Shaping a minibinder against glutathione S-transferase

A proline sat in a surface loop of the target, glutathione S-transferase, flanked by hydrophobic residues and with charged side chains close by. Proline stiffens a backbone and offers a nonpolar ring for other residues to lean on. A helical minibinder of 73 residues was modelled over this region. Every structure and every effect on binding described here was computed, not measured.

Target sequence: MKLIGAITSPYVRKVRVVMAEKKLDYHFIQEDVWSADTQITTSNPLGKVPCLVMEGGEAVFDSRVIVEYLDTLSPVGKLIPSQGRERAEVKTWEALADGLLDAAILARLESTWAGRTDQQRCTAWIDRQIGKIEASLKSMSQGLGDKPFCSGIHISLSDVAVGCALGYLDFRFPVIDWRTPYPNLARLAEKLNQRPSFVDTKPD

Starting binder: GLTEEEKEKAEVEIFKKQYFVAAKAGNKEESHAVQRAWYKFVKEMAIKQGRPLHAVILDVLKQSDEILKKLKQ

This is the structural model for those sequences.
């Protein structure tokens, strides 16, 4: 299997963490989707990473579909419950974490994309995105409570997704102190960041 | 001399450098302390300017290398 990605993408990191937790082998292919020379659209018409390419050439995207598929490939480190409300809960945690990341990326692109002048930037839109980041952090903290992991006593895809989202905030939004208001999230992130899967995939 | 705005942008870049130096060294206590002090500075800056915190965070995200080049002269 080949994983087309970027080391700085938190969605790519989520896939890489799942690969490591499940002890799956893959070849990582670095792709700059902003380059004029990018080949990403030959595998994903949306021009996005991550994109998983199978031995037969089949492409799977986005990160949510990829991690669901990867979890079926090994019983080691089952990350997604098979059915019912428990599965919906884990998938909703992933949606919350990915939604935080979507908002963060929209805010960052509106602020930094070379295709906009200062007059073309919409401050109200950016405020809306930053507000979503803050609301998501609050919801994550409330949902975690005093549990050791997001969905109970065992690590799941919920924790992988949340850990990647919090790591991205430290990487691209270091001005935001999320630890002081949400000490339970800080404890979770500390525990996740000690795992080899998170250590080996830290963005830099 | 630097304007007040340029001094504030320079201070933001100092926090940013301090954070990444500490984070790269694996000194998480220091990196978190810098992050906390940085966020406090930005909140105080928003109050002084009479601007929403989110707008000031936007300015931090847009900050360029041009002010740092001036400070190195």
């Amino acid at each position: 299997m080949k994983l087309i990605g970027a080391i700085t993408s938190p969605y790519v990191r989520k896939v890489r963490v799942v690969m490591a937790e499940k002890k799956l082998d893959y070849h990582f292919i670095q792709e700059d989707v902003w380059s004029a020379d990018t080949q990403i659209t030959t595998s994903n018409p949306l021009g996005k990473v991550p994109c998983l390419v199978m031995e037969g050439g089949e492409a799977v995207f986005d990160s949510r579909v990829i991690v669901e598929y990867l979890d079926t490939l090994s019983p080691v480190g089952k990350l997604i419950p098979s059915q019912g409300r428990e599965r919906a809960e884990v998938k909703t945690w992933e949606a919350l974490a990915d939604g935080l990341l979507d908002a963060a990326i929209l805010a960052r692109l509106e602020s930094t994309w070379a295709g906009r002048t200062d007059q073309q930037r919409c401050t109200a839109w950016i405020d809306r995105q930053i507000g979503k980041i803050e609301a998501s952090l609050k919801s994550m903290s409330q949902g975690l409570g005093d549990k050791p992991f997001c969905s109970g006593i065992h690590i799941s895809l919920s924790d992988v997704a949340v850990g990647c989202a919090l790591g991205y905030l430290d990487f691209r939004f270091p001005v935001i102190d999320w630890r002081t208001p949400y000490p339970n999230l800080a404890r979770l992130a500390e525990k996740l960041n000690q795992r080899p899967s998170f250590v080996d995939t830290k963005p830099d | 001399g630097l304007t007040e705005e340029e001094k504030e942008k320079a201070e933001v870049e100092i926090f940013k450098k301090q954070y990444f130096v500490a984070a790269k060294a694996g000194n998480k206590e220091e990196s978190h302390a810098v992050q906390r002090a940085w966020y406090k500075f930005v909140k105080e800056m928003a109050i002084k300017q009479g601007r929403p915190l989110h707008a000031v965070i936007l300015d931090v995200l847009k900050q360029s290398d041009e002010i740092l080049k001036k400070l190195k002269q």

The binder's first two helices faced the stretch around this proline, the target's Pro174, while its third extended toward the target's Ser111 and Ile130. Below, all residues numbered above 100 are the target's and the rest are the binder's. Each mutant was made from the best design so far and compared with it, and its changes were kept only where stated.

The first mutant combined Gln35Ile and Ala55Thr. Gln35, on helix 2, hydrogen bonded to the target's Asp170 and Arg179 and to the backbone of Pro174 and Ile176, while Ala55 had no lasting contact. Predicted engagement of the target was greatly reduced, and no reliable binding pose emerged. Isoleucine's side chain cannot form hydrogen bonds, which probably mattered more than the change at position 55.

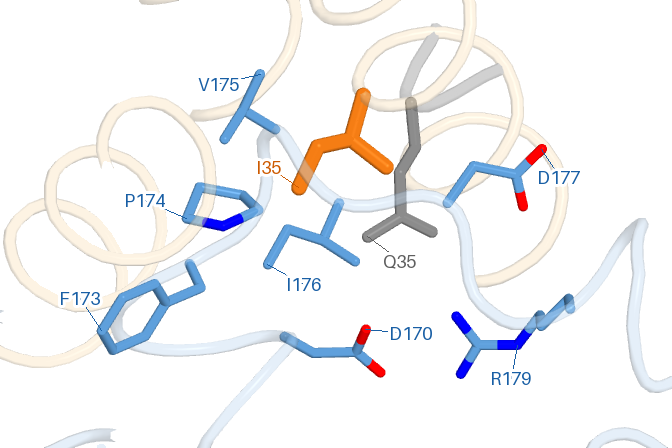
Gln35Ile laid onto the earlier pose near Asp170 and Arg179, with the old side chain gray, the new one orange and target residues blue. Throughout, dashed lines are the polar contacts of just the one model drawn; the text follows the consensus of the predictions, so the two can differ.

Leu61Phe and Lys62Ser both altered helix 3. Leu61 rested against the target's Phe173, and Lys62 touched Ser111 while lying near the similarly charged Arg121. Modelled binding was diminished, and the binder's placement became uncertain. Any relief of charge repulsion may have been outweighed by the difficulty of fitting a rigid ring at position 61.

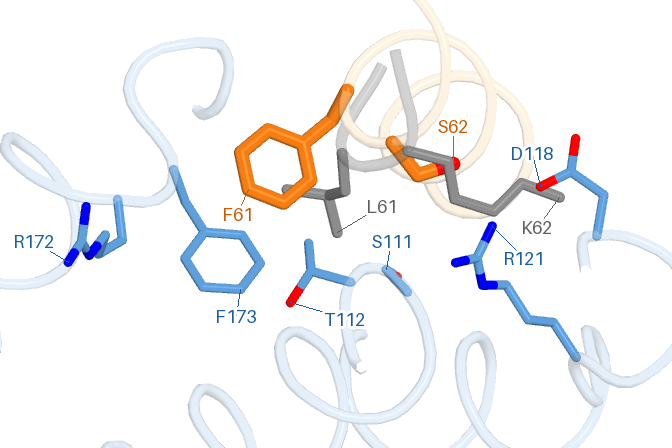
Leu61Phe and Lys62Ser with the target's Ser111, Arg121 and Phe173.

In Glu11Gln with Trp38Met, the glutamate on helix 1 had no regular partner, whereas the tryptophan on helix 2 covered the target's Pro174 and Val175. Predicted affinity increased, and both changes were kept. Met38 covered the same residues, Phe20 gained contact with Phe171, and Tyr19 traded its hydrogen bond to the Asp170 backbone for packing against that residue. The slimmer methionine perhaps let helix 1 settle differently, although Gln11, still without a target contact, could have contributed.

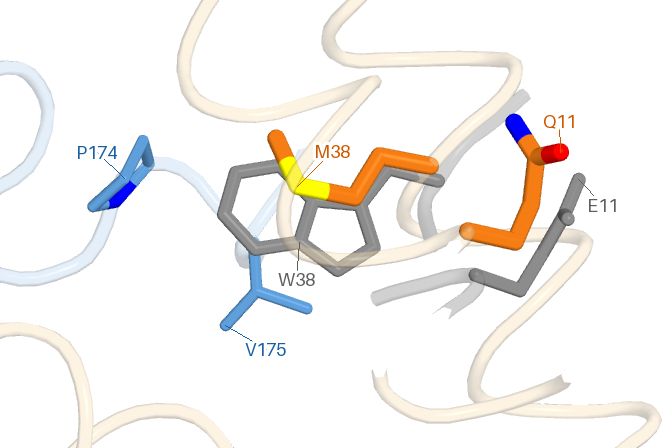
Trp38Met and Glu11Gln with the target's Pro174 and Val175.

Tyr19Trp was paired with Leu61Phe. Tyr19, on helix 1, lay against the target's Asp170 and Pro174, and Leu61 against Phe173. This mutant was predicted to underperform the best design so far by a wide margin. It could not be placed with confidence, possibly because both changes added bulk where the fit was already close.

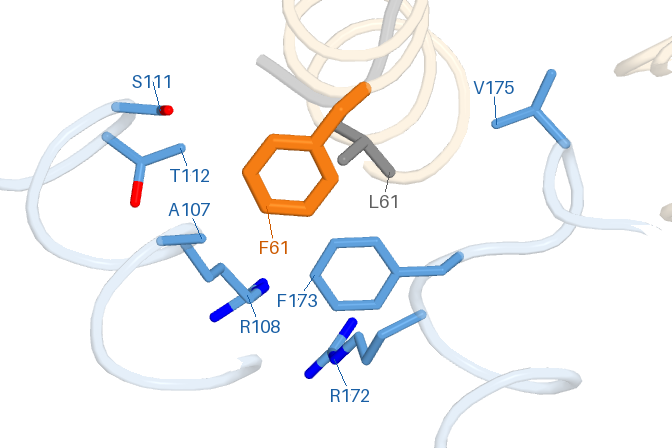
Leu61Phe with the target's Ser111, Arg172 and Phe173.

Tyr19Ala and Gln35Leu replaced the ring lying on Pro174 and the amide bonded to Asp170, Arg179 and the loop backbone. Computed binding went down sharply, leaving no dependable pose. Alanine is too short to replace the ring, and leucine has no polar tip, so either loss could have been responsible.

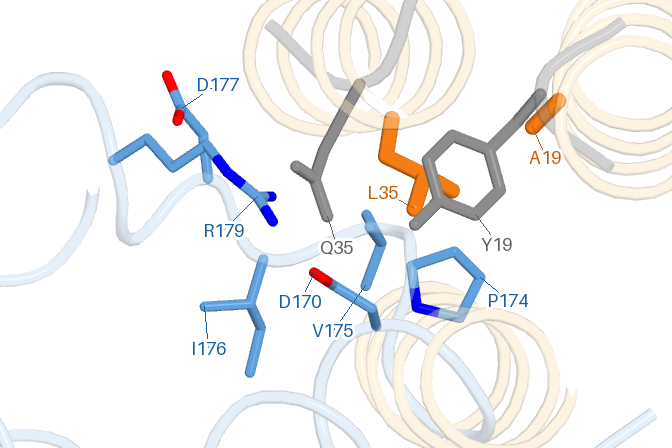
Gln35Leu and Tyr19Ala laid onto the earlier pose, with the target's Asp170, Pro174 and Arg179.

Val60Ile and Leu68Ile came next, on helix 3. Val60 touched the target's Val175, while Leu68 made no consistent contact. Their predicted effect was reduced engagement. Ile60 only grazed Val175 despite being larger, and Ile68 found no partner. Valine's shape may simply have suited that spot better.

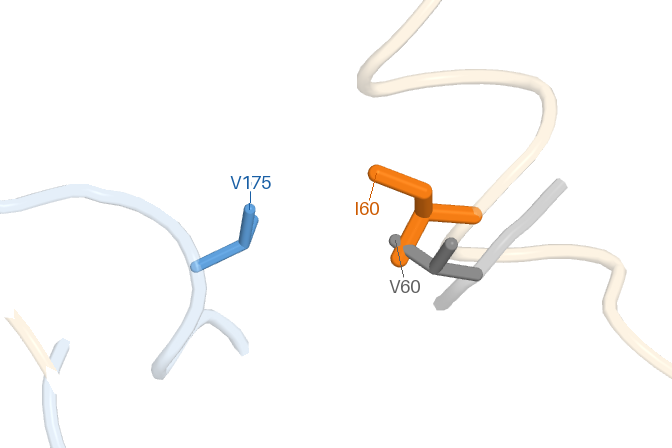
Val60Ile with the target's Val175.

His32Glu accompanied Gln35Asn on helix 2. His32 lay against the target's Arg179 and hydrogen bonded to it, beside the network formed by Gln35. Predicted binding was greatly diminished, with no well-defined complex. Asparagine retains the amide but is one carbon shorter, suggesting that reach mattered as well as polarity. The glutamate, though opposite in charge to Arg179, might also have been repelled by nearby Asp177.

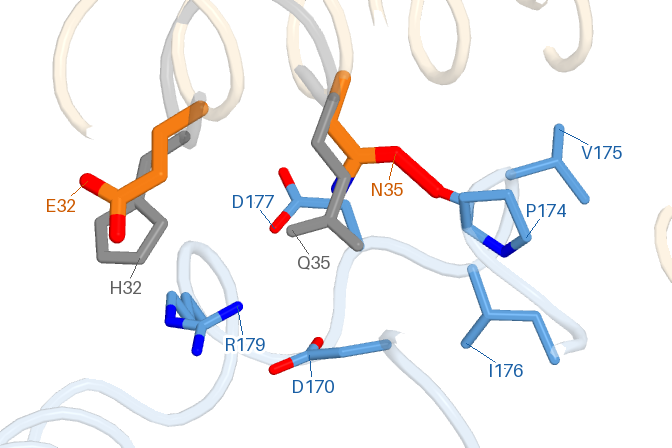
Gln35Asn and His32Glu with the target's Asp170, Asp177 and Arg179.

Phe20Lys and His54Leu altered separate patches. Phe20 contacted the target's Phe171 and Pro174, while His54, on helix 3, met Asp127 and Ile130. Expected affinity decreased. Lys20 held no stable contact, and Leu54 retained only Ile130. A charged residue was probably a poor match for the first, hydrophobic patch, and leucine offered nothing polar to the aspartate.

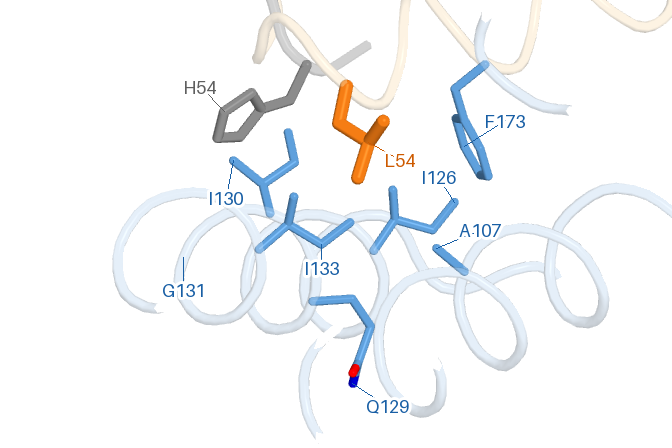
His54Leu with the target's Ile126 and Ile130.

Gln35Met with Asp65Pro changed the glutamine bonded to the target loop and a helix 3 aspartate that then had no steady partner. In the model, this mutant fell far short of the best design so far, and its position was unresolved. Methionine has glutamine's reach without its amide, and proline tends to break helices, so both were plausible causes.

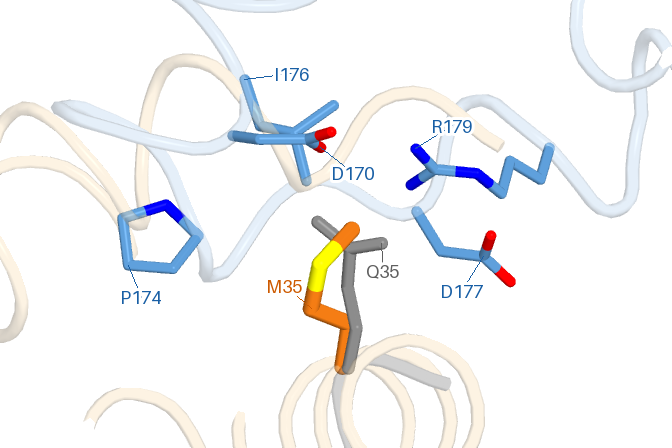
Gln35Met laid onto the earlier pose, with the target's Asp170, Ile176 and Arg179.

Phe20Val and Gln35Ala shortened the side chain touching Phe171 and Pro174 and the one linking Asp170, Arg179 and the loop backbone. Predicted binding dropped steeply, and no convincing pose was found. Since alanine could hardly crowd the site, lost hydrogen bonds, perhaps together with lost aromatic packing, were the likelier explanation.

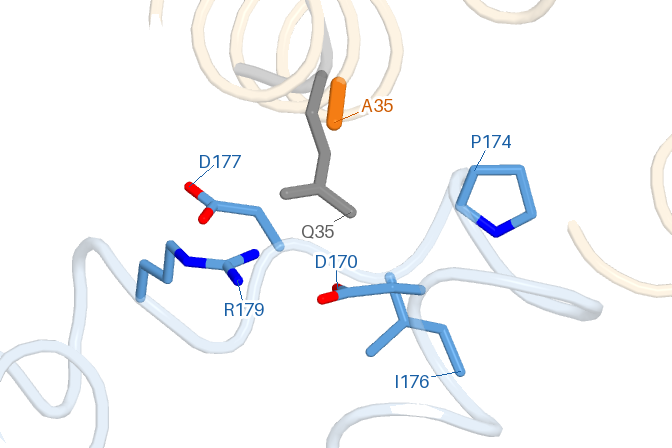
Gln35Ala with the target's Asp170, Pro174 and Arg179.

Tyr19Arg came with Lys28His. Tyr19 leaned on the target's Asp170 and Pro174, and Lys28, on helix 2, formed a salt bridge with Glu190. Modelled engagement was much reduced, and the arrangement of the complex was uncertain. Arginine may have been a poor substitute for a ring against proline, while the shorter, mostly neutral histidine was unlikely to preserve the salt bridge.

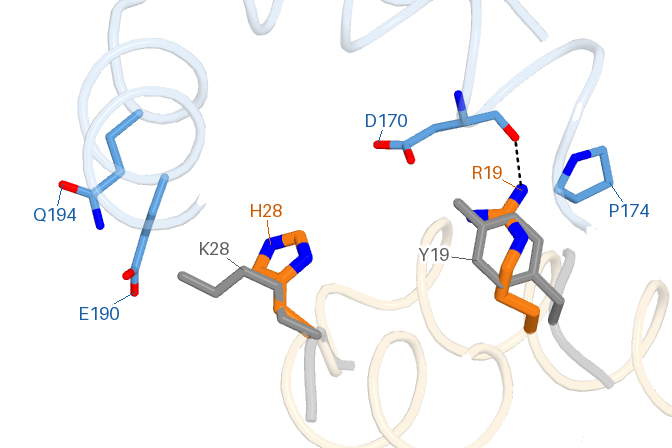
Tyr19Arg and Lys28His with the target's Asp170, Pro174 and Glu190.

In Lys16Met with Tyr39Ser, the lysine on helix 1 had no persistent contact, and the tyrosine on helix 2 spanned the target's Val175, Ile176 and Asp177. Predicted binding was greatly enhanced, and both changes were carried forward. Met16 reached Pro174, while Ser39 hydrogen bonded to the Val175 backbone and touched Asp177. Tyr19 recovered its bond to the Asp170 backbone, Arg36 met Asp177, and Leu68 picked up Phe171 as Phe20 left it. Extra nonpolar cover on the proline and a small polar group at the backbone probably seated the loop better, though their shares could not be separated.

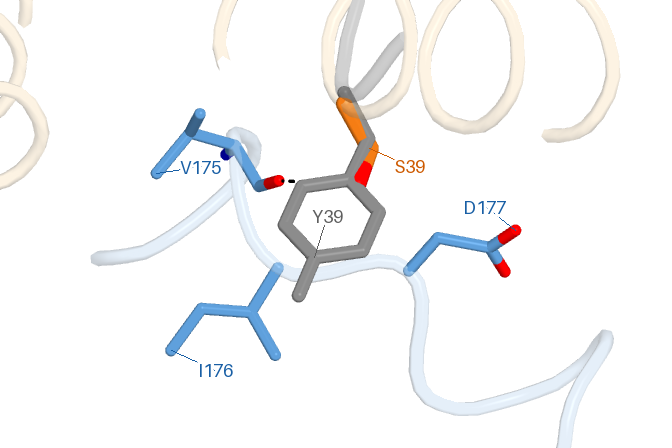
Tyr39Ser with the target's Val175, Ile176 and Asp177.

His32Gln and Gln35Met replaced the residues that hydrogen bonded to the target's Arg179. Computed affinity decreased sharply, and no trustworthy pose remained. A glutamine one helical turn away apparently could not stand in for Gln35, and losing the histidine may have added to the cost.

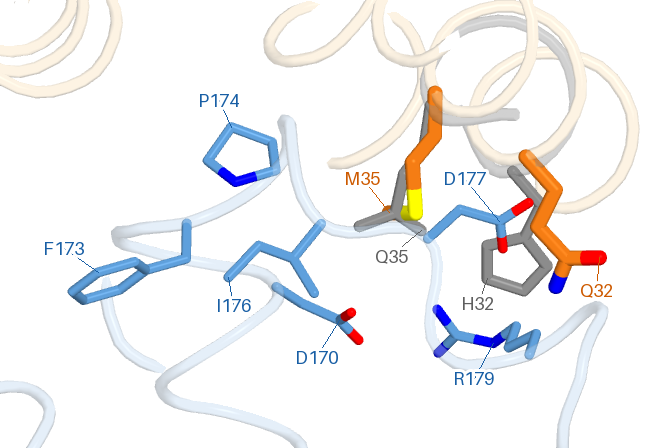
Gln35Met and His32Gln with the target's Asp170, Pro174 and Arg179.

Phe20Met was combined with Ser64Val. Phe20 rested on the target's Pro174, while Ser64, on helix 3, just brushed Arg172 and Pro174. The mutant was predicted to underperform the best design so far. Val64 did pack against Pro174, but Met20 lost its hold, Gln35 stopped packing against Ile176 and Asp177, and Leu68 left Phe171. The local gain seemed too small to offset these losses.

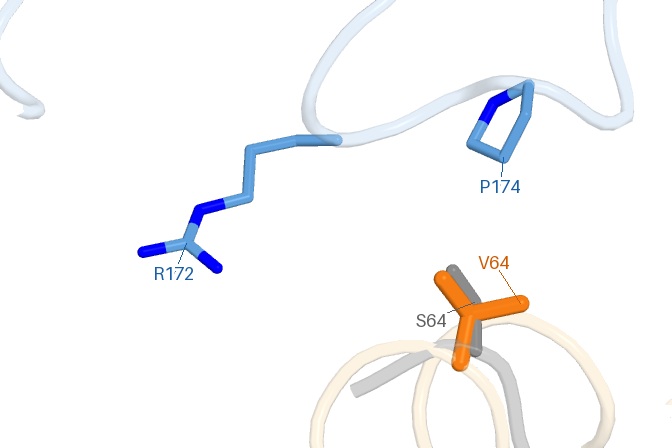
Ser64Val with the target's Arg172 and Pro174.

His32Tyr and Gln35Tyr put aromatic rings where histidine had bonded to Arg179 and glutamine to Arg179, Asp170 and the loop backbone. Modelled binding went down a long way, with no clear placement on the target. Tyrosine can form hydrogen bonds, but its hydroxyl, at the end of a bulky ring, probably could not reproduce the amide's geometry.

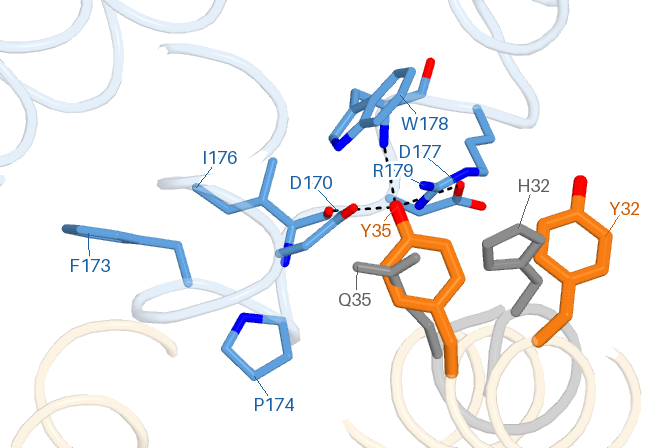
Gln35Tyr and His32Tyr with the target's Asp170, Asp177 and Arg179.

Lys28Ile and Lys62Leu exchanged lysines for hydrophobic residues. Lys28 paired with the target's Glu190, and Lys62 by now paired with Asp118, though it remained near Arg121. The effect was a reduction in predicted engagement. Ile28 had no steady partner, and Leu62 touched Ser111. That packing evidently did not make up for the lost salt bridges.

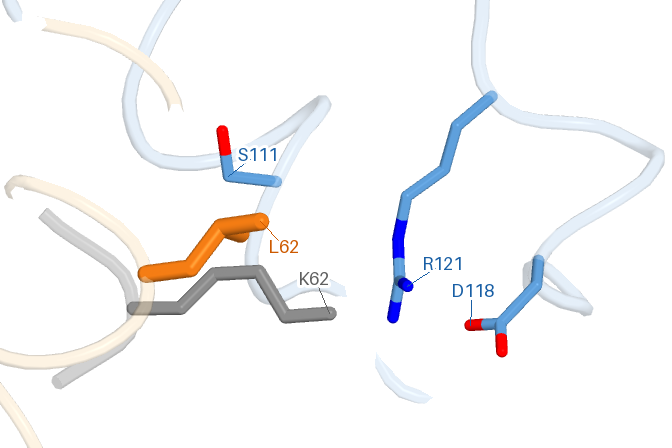
Lys62Leu with the target's Ser111, Asp118 and Arg121.

Leu58Ala and Ser64Thr both lay on helix 3, where Leu58 contacted the target's Ser111 and Ile126 and Ser64 skimmed Arg172 and Pro174. Predicted binding was enhanced, and both changes were kept. Ala58 retained Ile126, and Thr64 packed against Arg172 and Pro174. Asp59 gained a salt bridge to Arg121, Leu61 reached Ser111 and Leu68 met Arg172, although Met38 lost Val175. The smaller alanine may have let the helix settle closer, while threonine added a methyl group and, unlike valine, kept a hydroxyl. Neither change was tested alone.

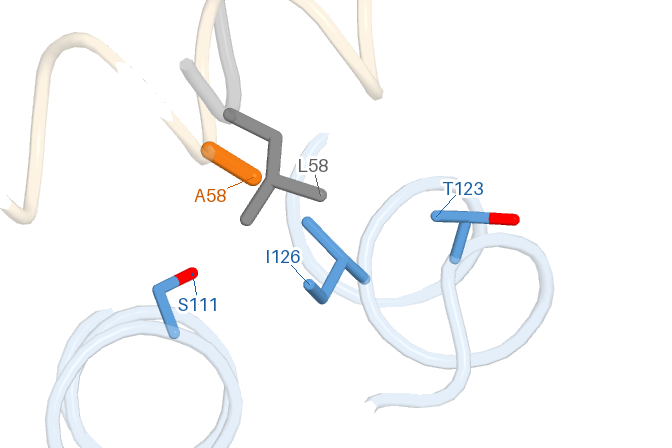
Leu58Ala with the target's Ser111, Thr123 and Ile126.

That mutant was the best design overall. It carried Glu11Gln, Lys16Met, Trp38Met, Tyr39Ser, Leu58Ala and Ser64Thr, and it was predicted to bind far better than the starting design, with a confidently modelled interface.

Final binder: GLTEEEKEKAQVEIFMKQYFVAAKAGNKEESHAVQRAMSKFVKEMAIKQGRPLHAVIADVLKQTDEILKKLKQ

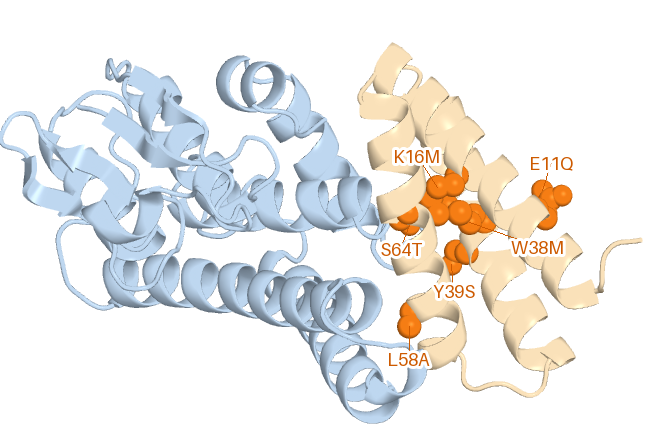
The final complex, with the target pale blue, the binder pale orange and the side chains that differ from the start as orange spheres.

The predictions favored a binder that surrounded the target's Pro174 with nonpolar surface while hydrogen bonding to the backbone on either side. Met16, Tyr19, Phe20, Met38 and Thr64 supplied the cover, and Tyr19, Gln35 and Ser39 supplied the backbone bonds. Glutamine at position 35, which also engaged Asp170 and joined His32 at Arg179, was the most consistent preference. Every mutant lacking it fared far worse, although each carried a second change, and the same held for Tyr19.

Around this center, the predictions favored modest hydrophobic residues, with Val60 against Val175 and Leu61 against Phe173, and small side chains at positions 39 and 58. At the edges they favored complementary polar partners: Lys28 for the target's Glu190, His54 for Asp127, Asp59 for Arg121, Lys62 for Asp118, and Asp65 for Arg108 and Arg172. Within the limits of paired changes, they argued against replacing Gln35 or Tyr19, removing the ring at position 20, enlarging positions 60 or 61, and trading salt bridges for hydrophobic side chains.